Mutating a minibinder against a cyanobacterial lysozyme inhibitor domain

Target, a C-type lysozyme inhibitor domain-containing protein from Cyanophyceae: MRKSIIKKILPAFLFSAILPMTLIQESASAGEAFCVIKGAYNEILFRDQCIFEQFGGNGSFSIWAKSGLIANRESISVYIVQPGIAEVRGLTTAGINSRWGEAKRSNSDRACWVGEDFTICAY

Starting minibinder, 94 residues: MKSFAELLEILLRKREAAAAANPDRPEFTPEEREEVAREVFELFGVDPDDPQLRFPSPNDEPMTPEEAYMYVTTFLRLSPEKLRERLEAARAAE

The site lies mostly on the target's strands. It offers aromatic and aliphatic surface (Phe55, Trp64, Tyr79, Leu91, Ile96), serine hydroxyls (Ser62, Ser75, Ser77), acids (Glu53, Glu74) and bases (Arg89, Arg99). The binder lays its third helix across this face, with further contacts from the preceding loop and the other helices. All structures and binding changes described here are a computational model's predictions, and none has been measured. Each candidate is made from the current lead and compared with it, beginning with the starting design.

1. Phe75→Tyr is predicted to stabilize the complex. Both rings rest against target Leu91 from the binder's third helix, so the mutation keeps a hydrophobic contact while adding a hydroxyl. The binder settles a little differently, and its Met70 and Leu78 lose touch with target Tyr79 and Glu74, respectively. No hydrogen bond appears for the hydroxyl, and the contacts do not explain the gain. This candidate becomes the current lead.

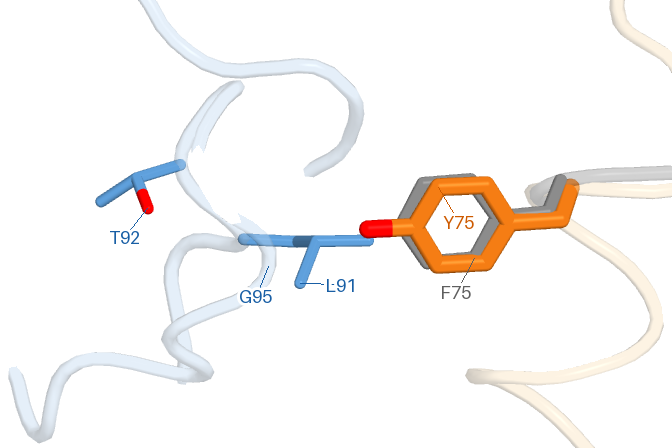
Phe75→Tyr near target Leu91, Thr92 and Gly95, with the old binder laid onto the new pose; the old side chain is gray, the new one orange and the target's residues blue. Each close-up shows one of several predicted models, with close polar atoms joined by dashes; the text goes by what most predictions agree on, which may be fewer bonds.

2. Phe4→Asn/Tyr69→Gly is predicted to destabilize the complex severely, and the model cannot place the binder reliably. In the lead, Phe4 of the first helix lies against target Gly95, and Tyr69 of the third helix against target Ile9. Both aromatic rings are removed, and glycine tends to weaken a helix. Lost interface and a looser fold are both plausible causes, and the two mutations cannot be judged separately.

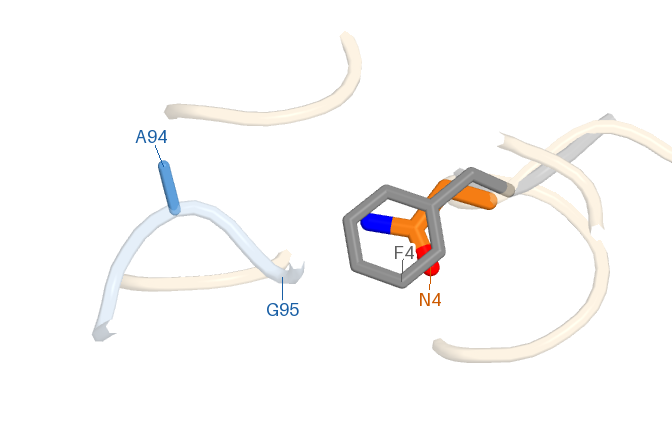
Phe4→Asn near target Ala94 and Gly95, with the variant laid onto the earlier design's pose.

3. With Arg38→Ile, predicted stability is essentially unchanged. Arg38, in the second helix, has no persistent partner on the target, and isoleucine only grazes target Ile6. The binder moves, bringing its Glu34 against target Leu10, but these peripheral contacts seem to count for little. The lead keeps Arg38.

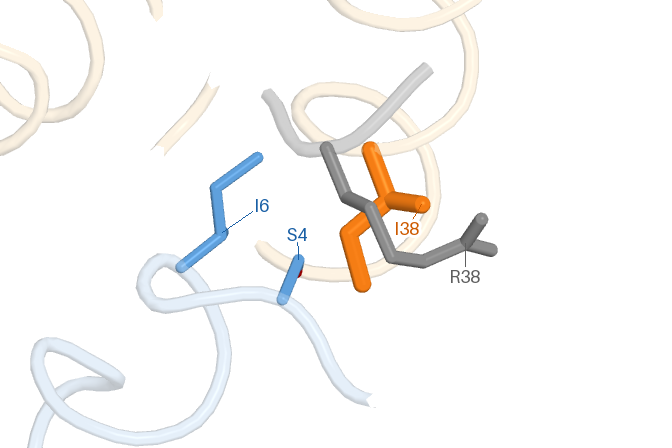
Arg38→Ile beside target Ser4 and Ile6.

4. The model predicts that Arg77→Asn destabilizes the complex. In the current lead, this third-helix arginine lies against target Trp64 and hydrogen bonds to the backbone of target Glu74. Asparagine keeps the tryptophan contact but loses the hydrogen bond, and it is shorter and uncharged. As the binder shifts, its Thr74 gains contact with target Glu74 and Ser75, which apparently does not compensate. Arg77 stays.

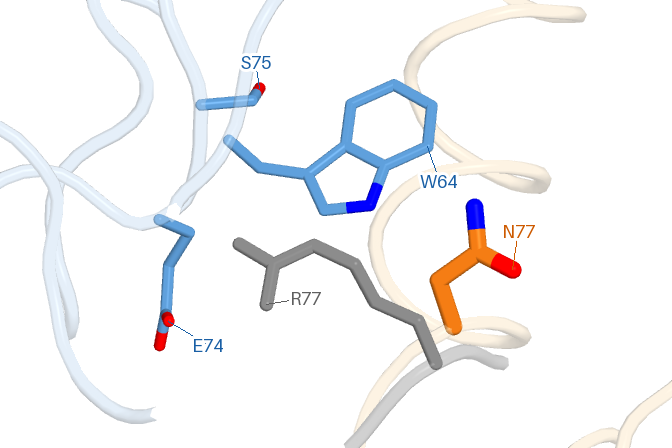
Arg77→Asn among target Trp64, Glu74 and Ser75.

5. For Met70→Glu/Thr73→Ser, the prediction is a more stable complex. Both positions are in the third helix. Met70 touches target Phe55, whereas glutamate touches Phe55 and Tyr79 and also hydrogen bonds to target Ser62. That suits a patch where rings and hydroxyls are neighbors: the carbon stem can lie along the rings while the carboxylate accepts a hydrogen bond. The binder's position adjusts, and its Pro30 meets target Glu53. Neither residue at 73 holds a contact with the target, so Glu70 is the likelier source of the gain, although it is not tested alone. Both mutations enter the current lead.

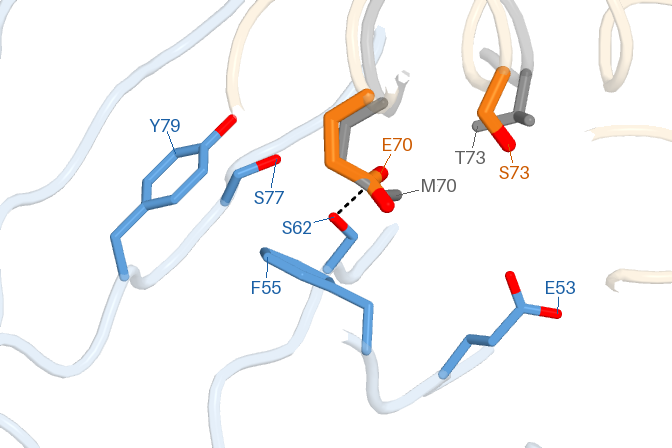
Met70→Glu/Thr73→Ser with target Glu53, Phe55, Ser62, Ser77 and Tyr79.

6. Arg33→Val is predicted to destabilize the complex sharply. From the second helix, Arg33 forms a salt bridge with target Glu53, while the short, neutral valine makes no lasting contact. The binder is displaced, pulling its Pro30 off target Glu53 and its Asn59 off target Ile96, and new contacts at target Ala94 and Glu74 do not offset the loss. The salt bridge probably helps fix the binder's orientation. The lead is retained.

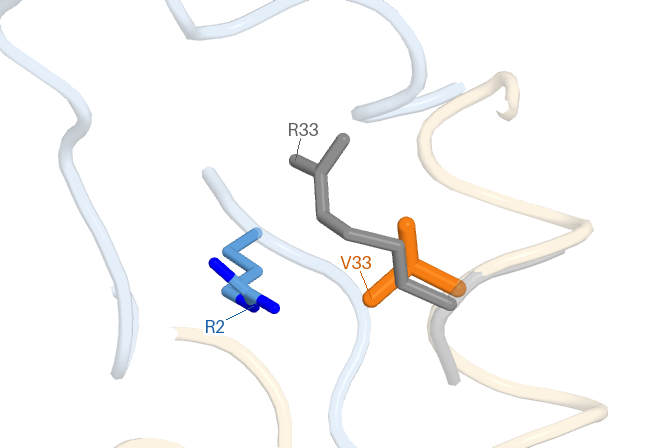
Arg33→Val with target Arg2, the old binder laid onto the new pose.

7. Arg86→His leaves the predicted stability about where it is. In the fourth helix, Arg86 makes a salt bridge to target Glu74 and leans on target Thr93. Histidine keeps both partners, with a hydrogen bond replacing the salt bridge. Nearby, binder Arg77 gains a hydrogen bond to target Ser75 as binder Thr74 loses its own, and binder Leu78 and Lys82 close in on target Glu74. A polar partner for that acid may be enough, without a full charge. The mutation is not carried forward.

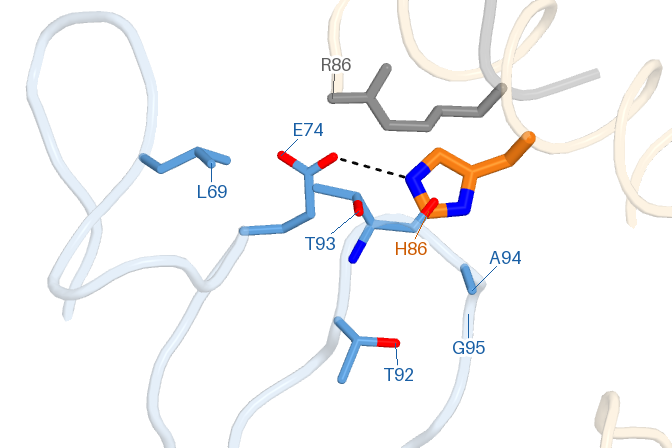
Arg86→His near target Glu74, Thr93, Ala94 and Gly95.

8. Pro58→Tyr/Lys82→Ser gives a complex predicted to be less stable. Pro58, in the loop before the third helix, fits against target Gly95 and Ile96, which the larger tyrosine only brushes. Lys82, in the fourth helix, has faint contact with target Gly68 and Glu74, and serine has none that lasts. The binder shifts, and its Pro30 leaves target Glu53. Losing the compact, rigid proline is a reasonable explanation, but the lysine may contribute too. Neither mutation is kept.

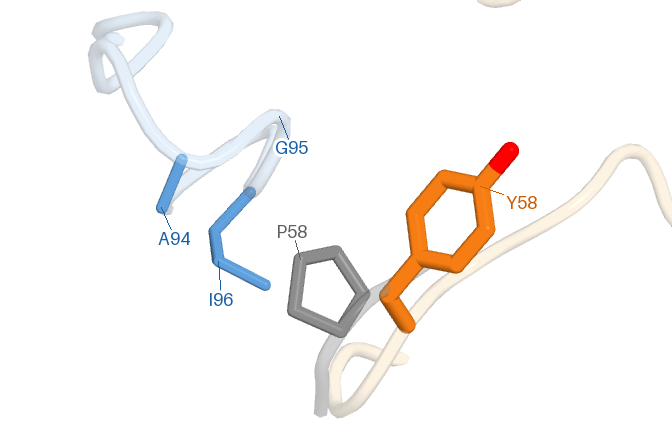
Pro58→Tyr beside target Ala94, Gly95 and Ile96.

9. A large predicted destabilization follows Arg86→Ile. Isoleucine cannot hydrogen bond to target Glu74, and it trades that residue and Thr93 for target Ala94 and Gly95. In the altered arrangement, binder Phe4 and Pro58 lose target Gly95, and binder Asn59 loses target Ile96. Binder Glu66 picks up hydrogen bonds to target Asn58 and Ser60, without rescuing the result. Set beside the tolerated histidine, this suggests that position 86 needs a polar group able to engage the acid. The lead keeps Arg86.

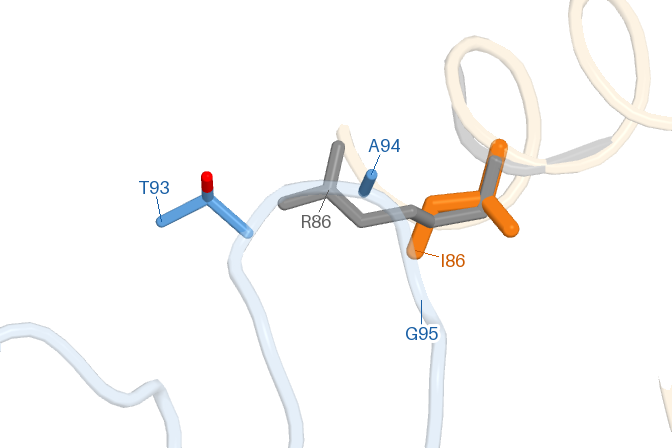
Arg86→Ile near target Thr93, Ala94 and Gly95, with the old binder laid onto the new pose.

10. Asn59→Tyr/Glu70→Trp is predicted to destabilize the complex greatly. In the binder's loop, Tyr59 touches target Ile96 just as asparagine does. Trp70 still reaches target Phe55 and now meets Glu53, but it loses Tyr79 and touches Ser62 without hydrogen bonding to it. The binder moves, and its Tyr75 finds the backbone of target Gly95. A bulky indole may fit poorly where a small acceptor serves, though a cost from Tyr59 cannot be excluded. The candidate is set aside.

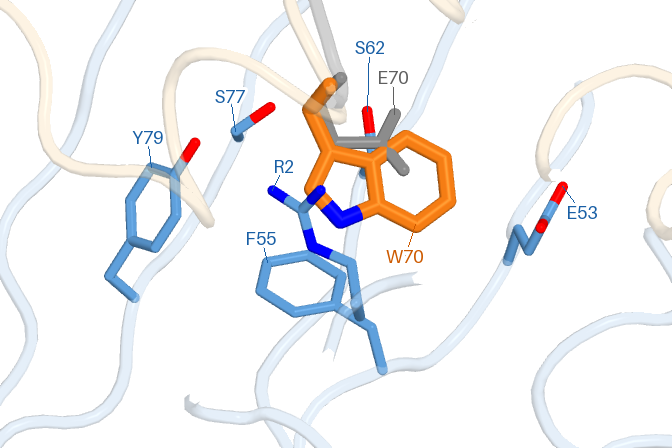
Glu70→Trp among target Glu53, Phe55, Ser62, Ser77 and Tyr79, with the old binder laid onto the new pose.

11. Glu70→Asp is predicted to be roughly neutral. The shorter acid keeps the contacts with target Phe55 and Tyr79 and the hydrogen bond to Ser62, and it adds hydrogen bonds to target Ser77 and Tyr79. Binder Glu66 also gains polar contacts, but binder Tyr71 loses target Asn97, and binder Thr74 loses its hydrogen bond to target Ser75. These changes may cancel, and either carboxylate appears to suit the cluster of hydroxyls. Glu70 remains in the lead.

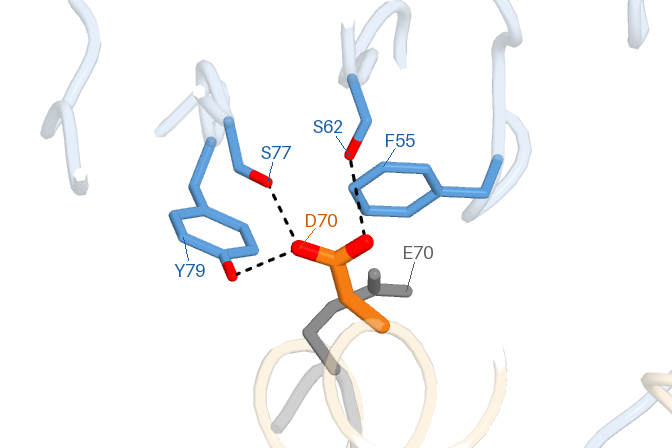
Glu70→Asp with target Phe55, Ser62, Ser77 and Tyr79.

12. Arg77→Phe/Arg86→Ser is predicted to be strongly destabilizing, with no dependable placement of the binder. In the current lead, Arg77 forms a salt bridge to target Glu53 while lying against Trp64, and Arg86 pairs with target Glu74. Phenylalanine has no charge to offer, and serine is probably too short to stand in for arginine. Removing both positive charges from this acidic region is the likely problem, though the share of each is unknown. The lead is unchanged.

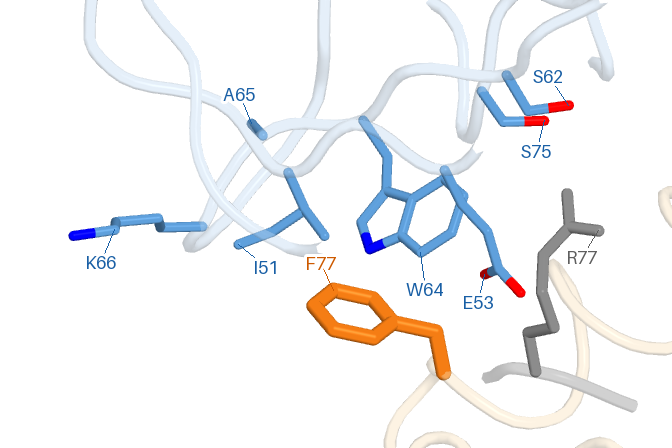
Arg77→Phe near target Glu53, Ser62, Trp64 and Ser75.

13. Arg77→Glu is predicted to destabilize the complex drastically, and again the model finds no arrangement it trusts. There are thus no new contacts to read, but the mutation puts a negative charge where arginine pairs with target Glu53. Repulsion in place of attraction is a likely cause. Arg77 is kept.

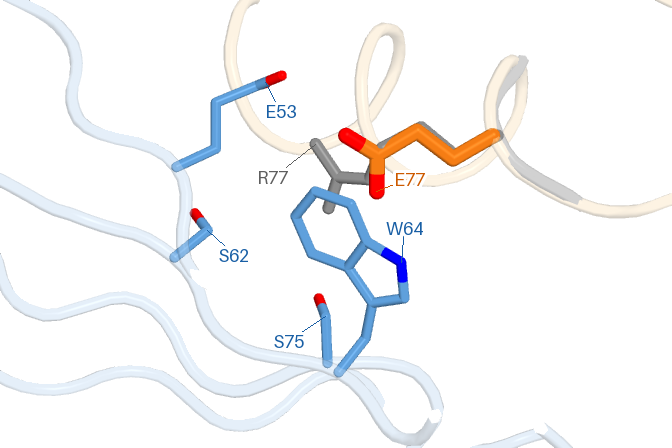
Arg77→Glu near target Glu53, Ser62, Trp64 and Ser75, with the variant laid onto the earlier design's pose.

14. With Pro58→Ile/Tyr75→Gln, the complex is predicted to be far less stable. Ile58 keeps target Ile96 but loses Gly95, and Gln75 hardly reaches target Leu91, which the tyrosine ring covers. The binder repositions, breaking the hydrogen bond between its Thr74 and target Ser75 and moving its Arg86 from target Thr93 to Gly95. Both mutations thin the nonpolar contact with this part of the target, so either or both could be responsible. Neither is adopted.

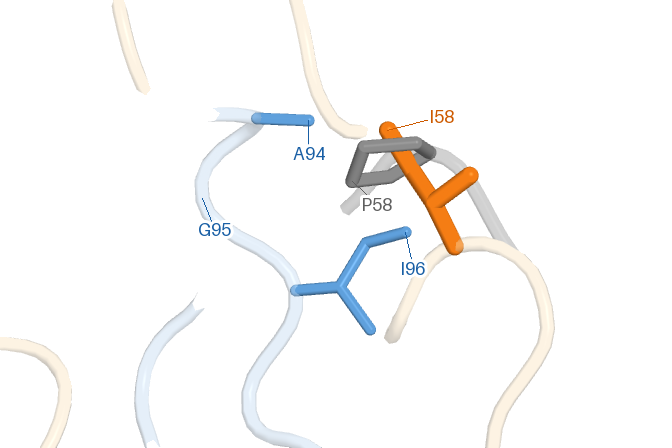
Pro58→Ile beside target Ala94, Gly95 and Ile96.

15. Asn59→Ser/Glu61→Leu makes no appreciable difference to predicted stability. Both sit in the loop before the third helix. Serine gives up the contact with target Ile96, and leucine lies along target Arg99 where glutamate forms salt bridges to Arg89 and Arg99. The backbone of binder Pro62 gains a hydrogen bond to target Arg99. These salt bridges may be worth little, as is common for exposed pairs, or the new contacts may replace them. The lead stays as it is.

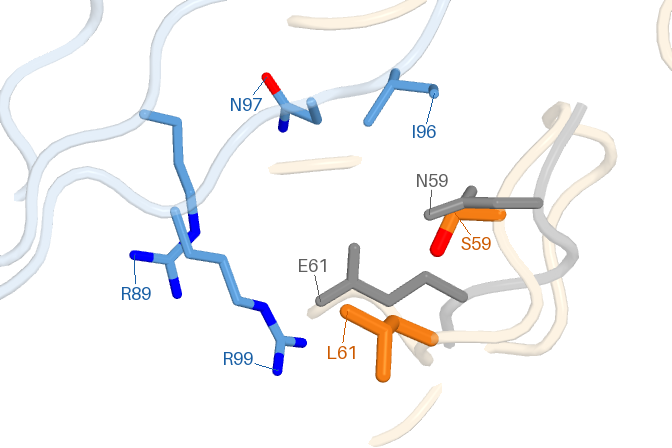
Asn59→Ser/Glu61→Leu with target Arg89, Ile96, Asn97 and Arg99.

16. The model predicts heavy destabilization for Glu66→Asp/Arg77→Glu and cannot settle the binder on the target. Glu66, in the third helix, touches target Tyr79 in the lead, and Arg77 engages target Glu53 and Trp64. Arg77→Glu does comparable damage alone in candidate 13, so the result shows only that Asp66 does not rescue it. The candidate is dropped.

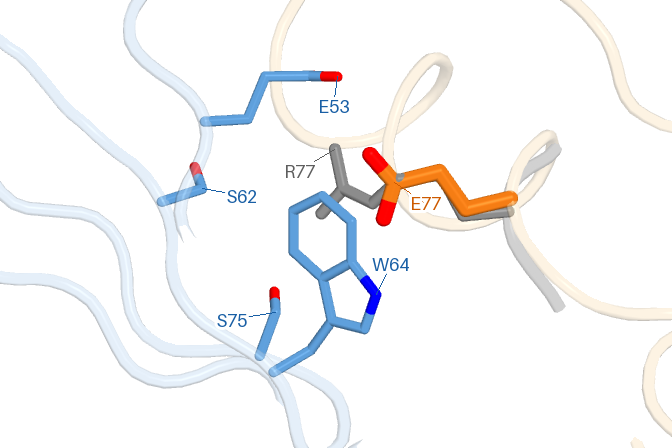
Arg77→Glu with target Glu53, Ser62, Trp64 and Ser75, the variant laid onto the earlier design's pose.

17. Arg77→Leu is predicted to destabilize the complex by a wide margin. Leucine still lies against target Trp64, but the salt bridge to target Glu53 is gone and the binder shifts. Asparagine also keeps the tryptophan contact and loses ground, so touching that ring appears insufficient. Arginine's long reach and charged, hydrogen-bonding tip are probably what matter. The lead retains it.

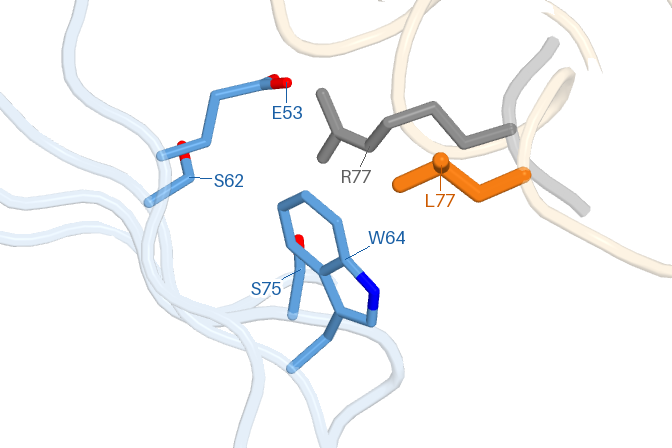
Arg77→Leu among target Glu53, Ser62, Trp64 and Ser75.

18. Glu66→His/Glu67→Lys is predicted to destabilize the complex substantially. In the lead, both third-helix glutamates touch target Tyr79, and Glu67 forms a salt bridge to target Arg89. His66 leaves Tyr79 and only skims target Gly56. Lys67 keeps Tyr79 and finds a salt bridge to target Glu87, but it brings a positive charge close to Arg89. Binder Glu61 also loses its salt bridge to target Arg99. Repulsion at this basic patch is a plausible cause, although the histidine's part is not isolated. Both mutations are left out.

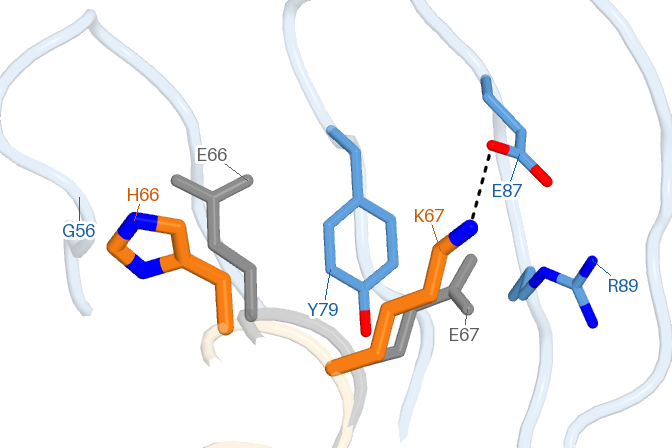
Glu66→His/Glu67→Lys near target Gly56, Tyr79, Glu87 and Arg89.

The best design is candidate 5, which carries Phe75→Tyr/Met70→Glu/Thr73→Ser. It is predicted to form a far more stable complex than the starting design, and its interface is modelled with confidence.

Final sequence: MKSFAELLEILLRKREAAAAANPDRPEFTPEEREEVAREVFELFGVDPDDPQLRFPSPNDEPMTPEEAYEYVSTYLRLSPEKLRERLEAARAAE

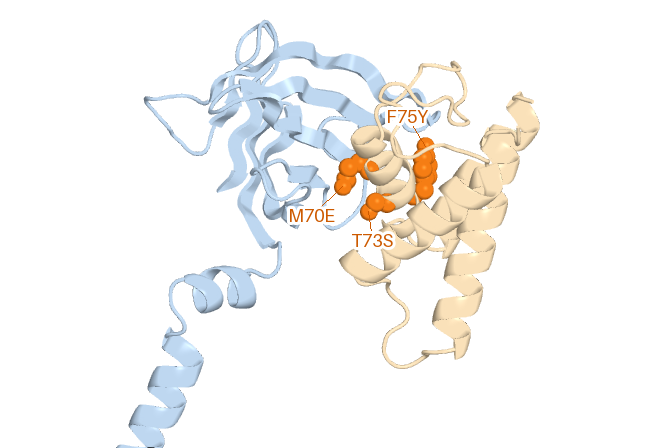
The whole final complex, with the target pale blue, the binder pale orange and the side chains that differ from the start as orange spheres.

The predictions favor a binder that answers the target's acids with long basic side chains. Binder Arg33 and Arg77 both pair with target Glu53, and Arg77 also lies against target Trp64. Binder position 86 needs a polar partner for target Glu74, either arginine or histidine. Aliphatic residues at any of these positions are strongly disfavored, as is an acid at 77.

In the third helix, the predictions favor glutamate or aspartate at 70, facing the target's Ser62 hydroxyl and its Phe55 and Tyr79 rings. At 75 they favor an aromatic residue over target Leu91, with tyrosine ahead of phenylalanine. Binder Tyr71 and Thr74 also contact that leucine and hydrogen bond to the target, but they are not varied here.

Evidence from paired mutations is less certain. It supports keeping binder Pro58 against target Gly95 and Ile96, Glu66 and Glu67 by target Tyr79 and Arg89, and the rings of binder Phe4 and Tyr69, while avoiding a bulky residue at 70 or a positive one at 67. Binder positions 38, 59 and 61 appear to allow some change, with no predicted gain.